The nanobody in this study covers a mostly helical patch on a bacterial GIY-YIG domain-containing protein. The patch takes in two helices, the loop between them and a few neighboring strand residues, and its surface mixes hydrophobic side chains with positively charged lysines and arginines.

The target sequence is: MDDAYVYILRCSDNSLYTGWTNDIKNRLDKHNKGKGAKYTRARRPCKLVFYKKVNNKNKAMQIEYRIKRLNKKYKENIVDNFDRKKLELID

The starting nanobody, 116 residues long, is: QVQLQESGGGLVQPGGSLRLSCAASGDVSSIIVMGWYRQSPGKQRELVATITVDGRTKHVYSVKGRFTISRENAKNAWYLQMNSLKPEDTGVYYCHALTNTLTESWGQGTQVTVSS

This is the structural model for those sequences.
Amino acid sequence: MDDAYVYILRCSDNSLYTGWTNDIKNRLDKHNKGKGAKYTRARRPCKLVFYKKVNNKNKAMQIEYRIKRLNKKYKENIVDNFDRKKLELID
Amino acid sequence: QVQLQESGGGLVQPGGSLRLSCAASGDVSSIIVMGWYRQSPGKQRELVATITVDGRTKHVYSVKGRFTISRENAKNAWYLQMNSLKPEDTGVYYCHALTNTLTESWGQGTQVTVSS
Repeated sequence: MDDAYVYILRCSDNSLYTGWTNDIKNRLDKHNKGKGAKYTRARRPCKLVFYKKVNNKNKAMQIEYRIKRLNKKYKENIVDNFDRKKLELID
Repeated sequence: QVQLQESGGGLVQPGGSLRLSCAASGDVSSIIVMGWYRQSPGKQRELVATITVDGRTKHVYSVKGRFTISRENAKNAWYLQMNSLKPEDTGVYYCHALTNTLTESWGQGTQVTVSS
């Protein structure tokens, strides 16, 4: 099935990184092993602070693009409204 | 939840103007990106313009210089001013909102017809 997610990481310099993936746990592991993205490689460790399952890959890419265009304070607002109990569902 | 209602569509001659309005209700403080999409007969729904909660706008190339998206911060509303309308602009126009939990809301659509 087409499980797709939009996610946000808190990086070591307190910045935020937005991405999409079909497998959150695998993608977070890749970021922290330096195999994810240039941005996160330089700012490890990165911590998952938001995710949302969406209908498919195309929708995930569209939402990711829109979030990346936001000023940091609105990305922080997304993170602040995230139910942290949902982080337990990834483990 | 956010509810959206479009208004302002109609029939207009080529070269004419229309102003579309979108009124938002419900959890309006959660909205972070507002937009307009359109769907022409036989085509997929396409983006027309967006405006972020901090006022940054983007218009697709085919409408740049003719259409302007704007918002009223105090009224929970945004608008699409459409000038120099062409028959190719004919379609159903939908307002759209993205919230801070990444849910999307759509209006029911308003018909714009530009008769040649």

All structures and effects described here are model predictions, and none has been checked by experiment. Residues are numbered sequentially along each chain, without an antibody numbering scheme. Every mutation is in the nanobody, and each mutant is compared with its parent, the best design up to that point.

The first mutant changes Val33 to Tyr in CDR1 and Asp54 to His in CDR2. The starting design has no reliable docking position, so neither old residue has contacts to describe. Predicted affinity rises, and the mutant becomes the parent. Tyr33 lies against the target's Arg66 and Leu70 and hydrogen bonds to Arg69, while His54 rests on the target's Leu70, Asn71 and Tyr74 and hydrogen bonds to the Asn71 backbone. Both rings offer a flat face together with a polar group, which plausibly suits this mixed surface, though their contributions cannot be separated here.

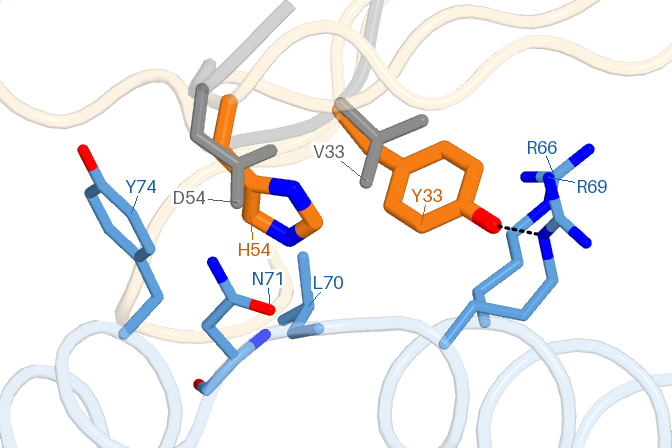
Val33 to Tyr and Asp54 to His, with old side chains in gray, new ones in orange, and the target's Arg66, Arg69, Leu70, Asn71 and Tyr74 in blue. Each close-up shows one of several predicted models, with close polar atoms joined by dashes; the text counts only contacts that most of the models share.

Changing His54 to Gly removes the side chain that sits on the target's Leu70, Asn71 and Tyr74. This is expected to reduce affinity, and the complex no longer has a well-defined structure. Glycine has no side chain to pack or hydrogen bond with, and it may also loosen CDR2.

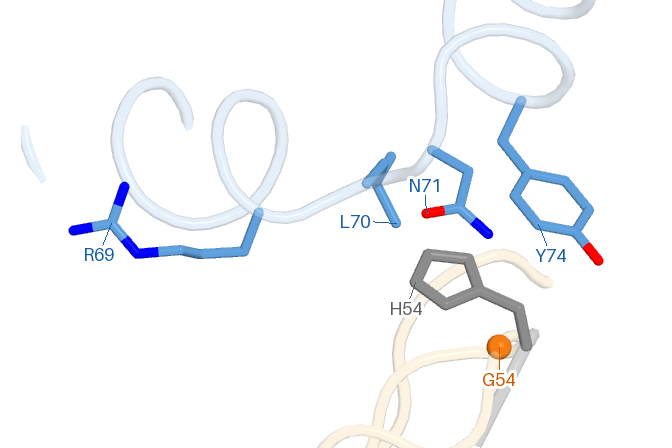
His54 to Gly, shown with the target's Arg69, Leu70, Asn71 and Tyr74.

The next mutant combines Val53 to Leu in CDR2 with Thr103 to Tyr in CDR3. Val53 packs against the target's Tyr74, and Thr103 only grazes the target's Lys52. The result is a much poorer predicted binder, with no dependable placement on the target. Both replacements are larger and lack the branch next to the backbone that valine and threonine share, so either could disturb the fit.

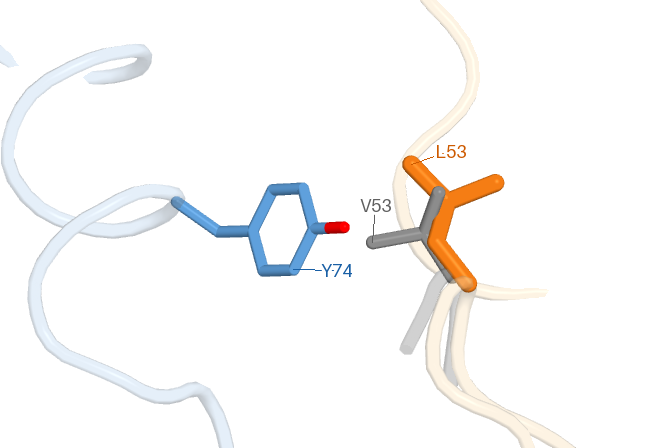
Val53 to Leu beside the target's Tyr74.

Tyr33 to Arg replaces the ring that contacts the target's Arg66, Arg69 and Leu70. Predicted affinity falls sharply, and the docking becomes uncertain. The likely reason is that the mutation gives up aromatic packing and brings a positive charge close to two target arginines.

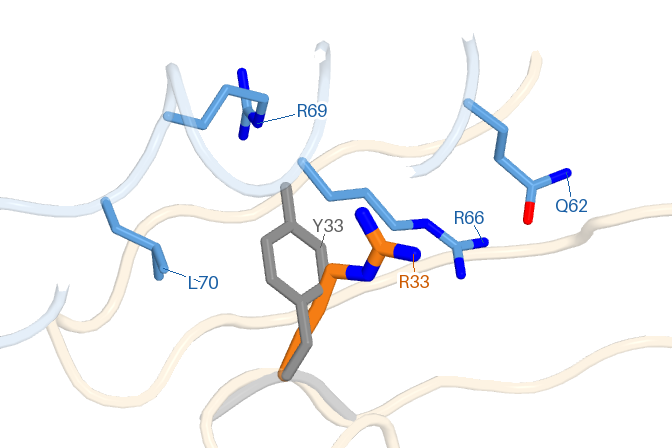
Tyr33 to Arg, laid onto the parent's pose, with the target's Gln62, Arg66, Arg69 and Leu70.

Another pair is Ile32 to His in CDR1 and Thr57 to Ser in CDR2. Ile32 touches the target's Ile78, and Thr57 uses its backbone to hydrogen bond to the target's Arg69. Together the mutations are expected to hurt badly, and no clear binding arrangement emerges. Serine keeps the same backbone groups, which casts some suspicion on the polar histidine in a hydrophobic spot, but neither mutation is tested alone.

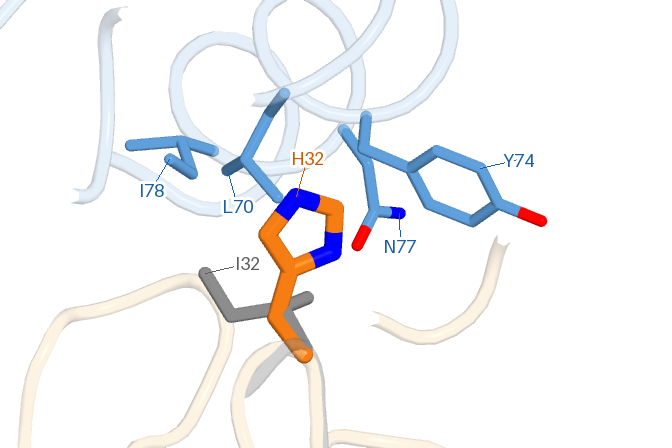
Ile32 to His, laid onto the parent's pose, near the target's Leu70, Tyr74, Asn77 and Ile78.

Val53 to Ser and His54 to Asn alter neighboring residues that both lean on the target's Tyr74, with His54 also reaching Leu70 and Asn71. Predicted affinity is far lower, and the nanobody's position is unresolved. Two smaller, polar side chains may leave too little surface against the tyrosine ring, although one of them could account for the whole loss.

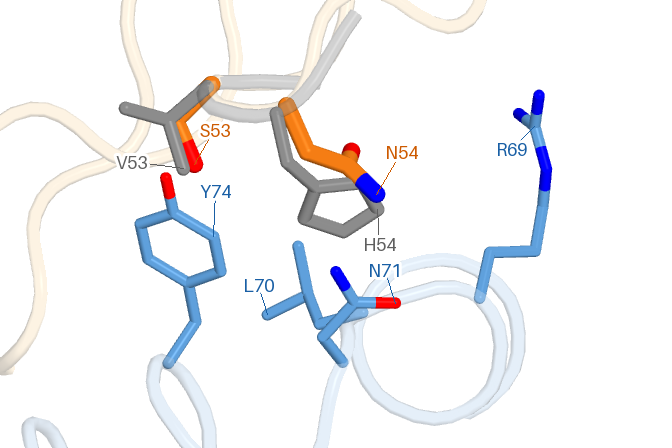
Val53 to Ser and His54 to Asn, with the target's Arg69, Leu70, Asn71 and Tyr74.

Next come Arg56 to Gln in CDR2 and Thr101 to Tyr in CDR3. Arg56 lies against the target's Arg69 despite their like charges, and the backbone of Thr101 hydrogen bonds to the target's Lys52. This mutant is a poorer predicted binder and cannot be placed with confidence. Removing a repulsive charge should be harmless on electrostatic grounds, so the bulky tyrosine may be responsible, but there are no contacts to confirm it.

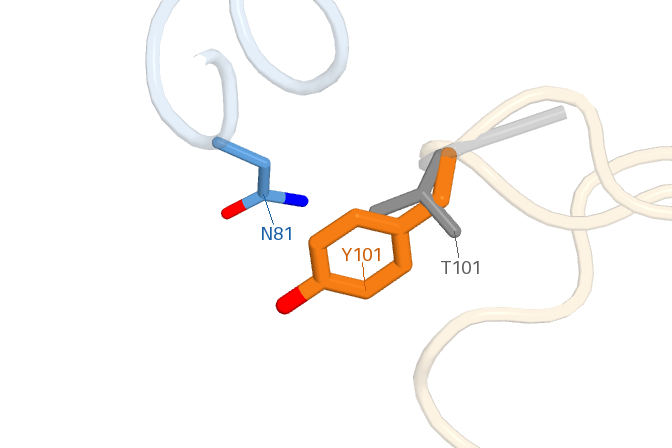
Thr101 to Tyr near the target's Asn81.

Arg56 to Tyr, on its own, puts a neutral ring in place of the positive charge beside the target's Arg69. Predicted affinity is about the same, and the parent stays. Tyr56 packs against Arg69 and hydrogen bonds to it, but the nanobody's Tyr33 and Thr57 lose their bonds to that arginine, and its Lys58 stops packing against the target's Tyr65. The gains and losses appear to cancel.

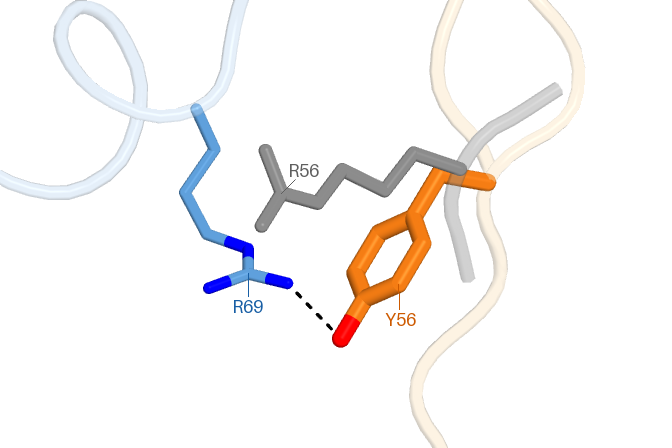
Arg56 to Tyr next to the target's Arg69.

The following mutant pairs His54 to Trp with Leu102 to Ser. His54 occupies its site on the target's Leu70, Asn71 and Tyr74, while Leu102, in CDR3, nestles among the target's Phe50, Lys52, Ile63 and Ile67. The pair is expected to reduce affinity greatly, and the modelled complex is unreliable. Serine would leave a largely hydrophobic pocket unfilled, and tryptophan may be too large for position 54. Either could be enough.

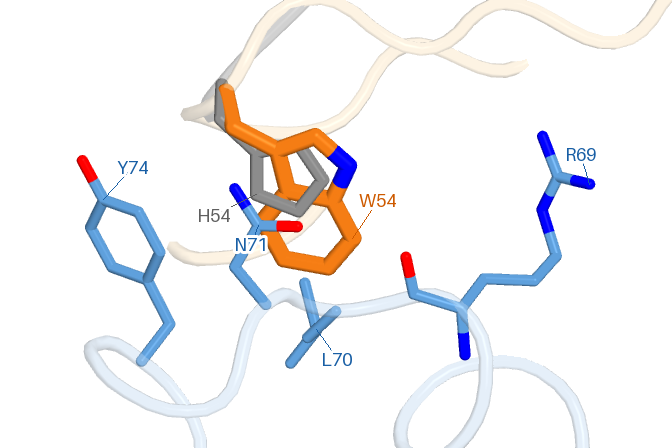
His54 to Trp, laid onto the parent's pose, with the target's Arg69, Leu70, Asn71 and Tyr74.

Val53 to Tyr and Arg56 to Glu change the residues facing the target's Tyr74 and Arg69, respectively. Predicted affinity falls steeply, with no settled docking position. Glutamate ought to complement an arginine, so crowding by the large ring at position 53 is the more natural suspect.

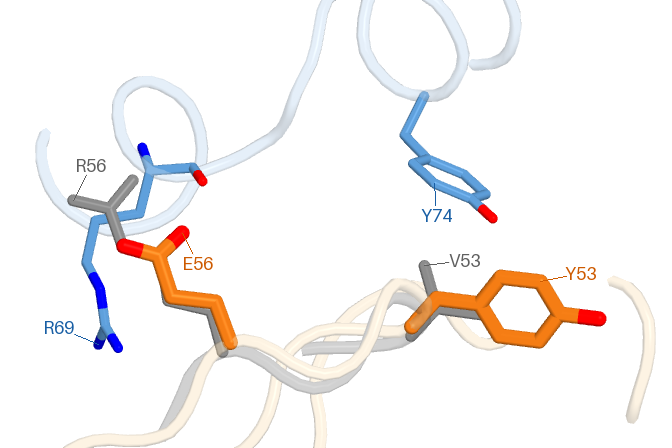
Val53 to Tyr and Arg56 to Glu, with the target's Arg69 and Tyr74.

Tyr33 to Arg returns, now with Thr103 to Glu. The tyrosine contacts the target's Arg66, Arg69 and Leu70, and the threonine brushes the target's Lys52. This is a far poorer predicted binder, again without a trustworthy structure. Arg33 causes a large predicted loss by itself, so all we learn about Glu103 is that it does not rescue it.

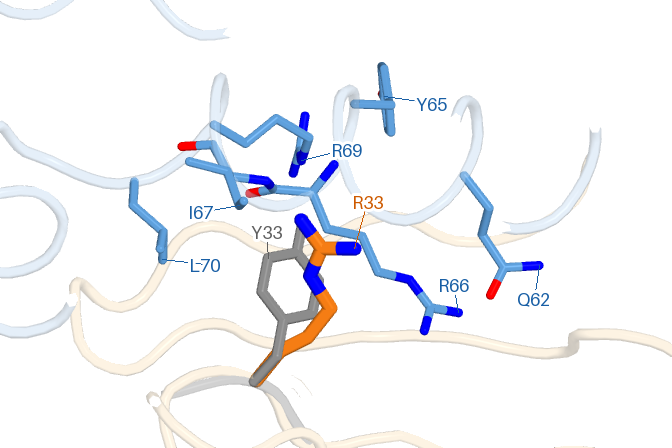
Tyr33 to Arg, laid onto the parent's pose, among the target's Gln62, Tyr65, Arg66, Ile67, Arg69 and Leu70.

Arg56 to Glu also gets a new partner, Ile32 to Val. In the parent, Arg56 sits against the target's Arg69 and Ile32 against the target's Ile78. This combination is expected to enhance affinity, and both mutations are carried forward. Glu56 forms a salt bridge and a backbone hydrogen bond with Arg69, and Val32 packs on the target's Leu70.

The surrounding interface adjusts too. The nanobody's Tyr33 now packs against Arg69, its Thr50 hydrogen bonds to that residue, and its Leu98 meets the target's Arg66, while Thr57 and Lys58 lose their bond to Arg69 and packing on Tyr65, respectively. Turning repulsion into attraction is an appealing explanation, though Val32 may share the credit. The result also points to Tyr53 as the problem in the earlier Glu56 mutant.

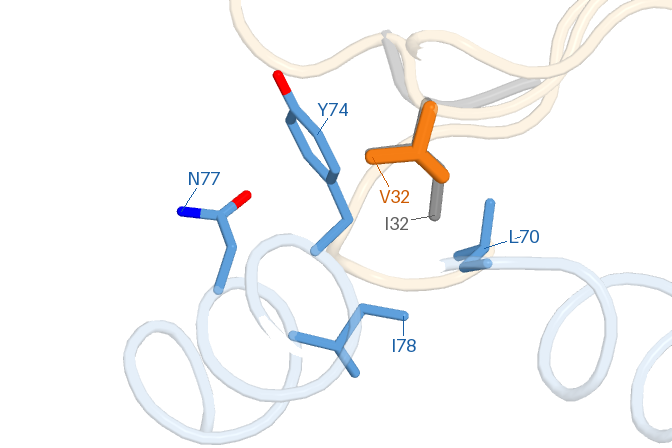
Ile32 to Val, with the target's Leu70, Tyr74, Asn77 and Ile78.

In the new parent, Tyr33 packs against the target's Arg66 and Arg69 and hydrogen bonds to the latter. Changing Tyr33 to Pro makes predicted affinity much lower and leaves the docking in doubt. Proline lacks the reach and the hydroxyl of tyrosine, and it constrains the backbone. Since the uncharged proline fares as badly as arginine, the aromatic side chain itself probably matters.

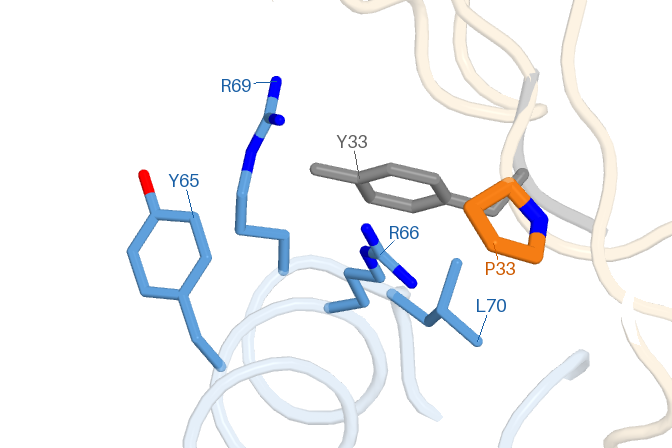
Tyr33 to Pro, laid onto the parent's pose, with the target's Tyr65, Arg66, Arg69 and Leu70.

Thr52 to Asn changes a CDR2 residue that packs against the target's Arg69 and Leu70. Predicted affinity is higher, and Asn52 joins the parent. The asparagine makes only light contact with those residues. Meanwhile, the nanobody's Tyr33 and Thr50 let go of Arg69, and Tyr33 hydrogen bonds to the backbone of the target's Arg66 instead. The benefit may come from this reseating of the tyrosine, since the contacts of Asn52 itself do not explain it.

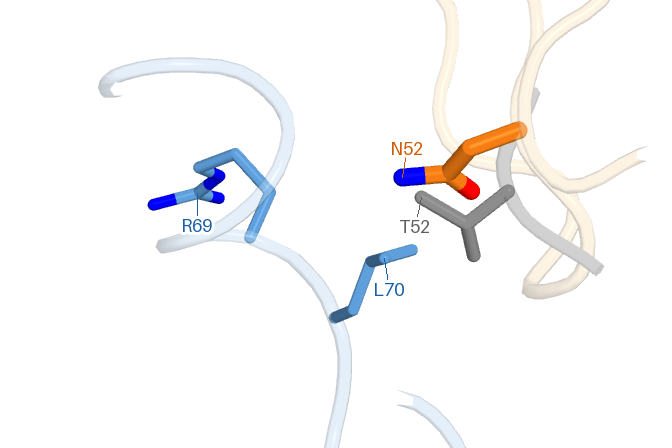
Thr52 to Asn beside the target's Arg69 and Leu70.

His54 to Asn is now tried alone, replacing the ring that touches the target's Leu70, Asn71 and Tyr74 and bonds to the Asn71 backbone. Predicted affinity is essentially unchanged, so His54 stays. Asn54 gives up Tyr74 but packs on Leu70 and Asn71 and hydrogen bonds to the target backbone at Arg69 and Asn71. The nanobody's Asn52 also settles against Leu70. A compact hydrogen-bonding side chain seems sufficient here, which suggests that Ser53 drove the earlier loss with Asn54, although that mutant had a different parent.

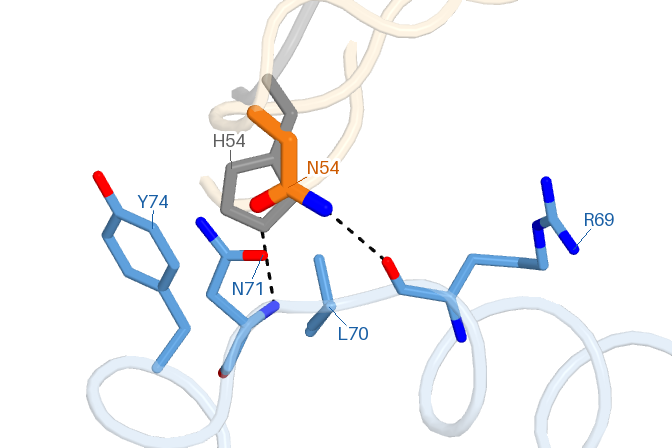
His54 to Asn, with the target's Arg69, Leu70, Asn71 and Tyr74.

Asn52 to Glu puts a negative charge on a nanobody residue that lightly touches the target's Arg69 and Leu70. It is expected to hurt considerably. Glu52 only skims Arg69, while the nanobody's Glu56 loses its salt bridge and His54 its bond to the target's Asn71 backbone. A longer, charged side chain near Glu56 may push CDR2 out of position, so a nearby target arginine does not guarantee that an acid will fit.

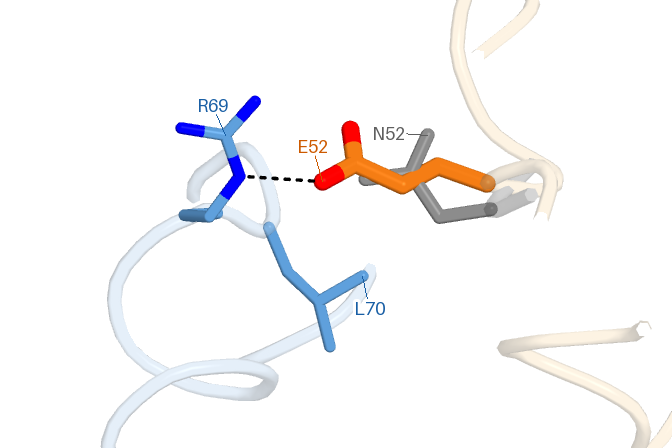
Asn52 to Glu near the target's Arg69 and Leu70.

In CDR3, Leu98 to Thr shortens a side chain that packs against the target's Arg66. Predicted affinity drops a long way. Thr98 hardly reaches the arginine, and new packing of the nanobody's Asn100 on the target's Asn77 and Asn81 does not compensate. Leucine probably supplies needed hydrophobic bulk against the long arginine side chain, and it may also support the shape of CDR3.

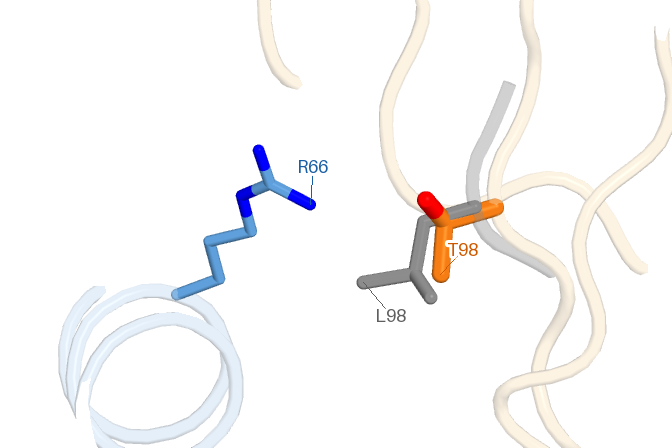
Leu98 to Thr next to the target's Arg66.

Lys58 to Tyr replaces a CDR2 residue that makes only glancing contact with the target's Tyr65. The mutant is a better predicted binder, and Tyr58 is kept. It has no persistent contact with the target, so the contacts do not explain the gain. Removing a positive charge near a basic surface, or steadying the nanobody itself, are both possibilities.

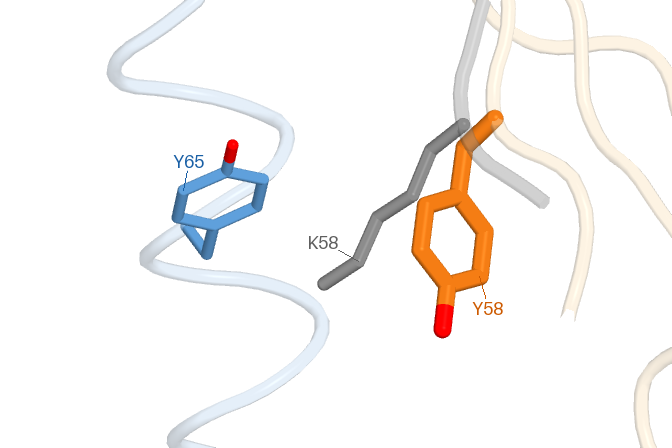
Lys58 to Tyr, shown with the target's Tyr65.

That mutant is the best design overall. It carries Ile32 to Val, Val33 to Tyr, Thr52 to Asn, Asp54 to His, Arg56 to Glu and Lys58 to Tyr. Its predicted affinity is far higher than that of the starting nanobody, and its interface is modelled with confidence.

The final sequence is: QVQLQESGGGLVQPGGSLRLSCAASGDVSSIVYMGWYRQSPGKQRELVATINVHGETYHVYSVKGRFTISRENAKNAWYLQMNSLKPEDTGVYYCHALTNTLTESWGQGTQVTVSS

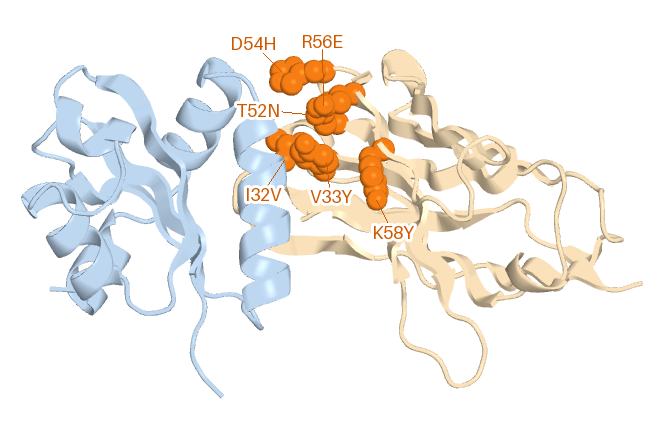
The whole final complex, with the target in pale blue, the nanobody in pale orange, and the side chains that differ from the start as orange spheres.

For this target, the predictions favor a binder that packs around the target's Arg66 and Leu70 and complements its positive charges. Single mutations give the strongest support to a tyrosine at nanobody position 33, lying on those two residues, a leucine at 98, and a compact hydrogen-bonding residue such as histidine or asparagine at 54, facing the target's Asn71 backbone. They also favor a neutral asparagine at 52 and, for less clear reasons, tyrosine over lysine at 58.

Paired mutations give less direct support to the nanobody's Glu56 opposite Arg69, its small hydrophobic Val32 and Val53 against Leu70 and Tyr74, and its Leu102 in the pocket formed by Val6, Phe50, Lys52, Ile63 and Ile67. The final model also has the nanobody's Tyr37 and Asn100 hydrogen bonding to the target's Arg66 and Asn77, respectively, and its Glu104 in a salt bridge with Lys59, though none of these was mutated.

The predictions argue against arginine or proline at nanobody position 33, glutamate at 52, glycine at 54 and threonine at 98. More tentatively, they discourage resizing Val53 or putting polar residues at 32 and 102.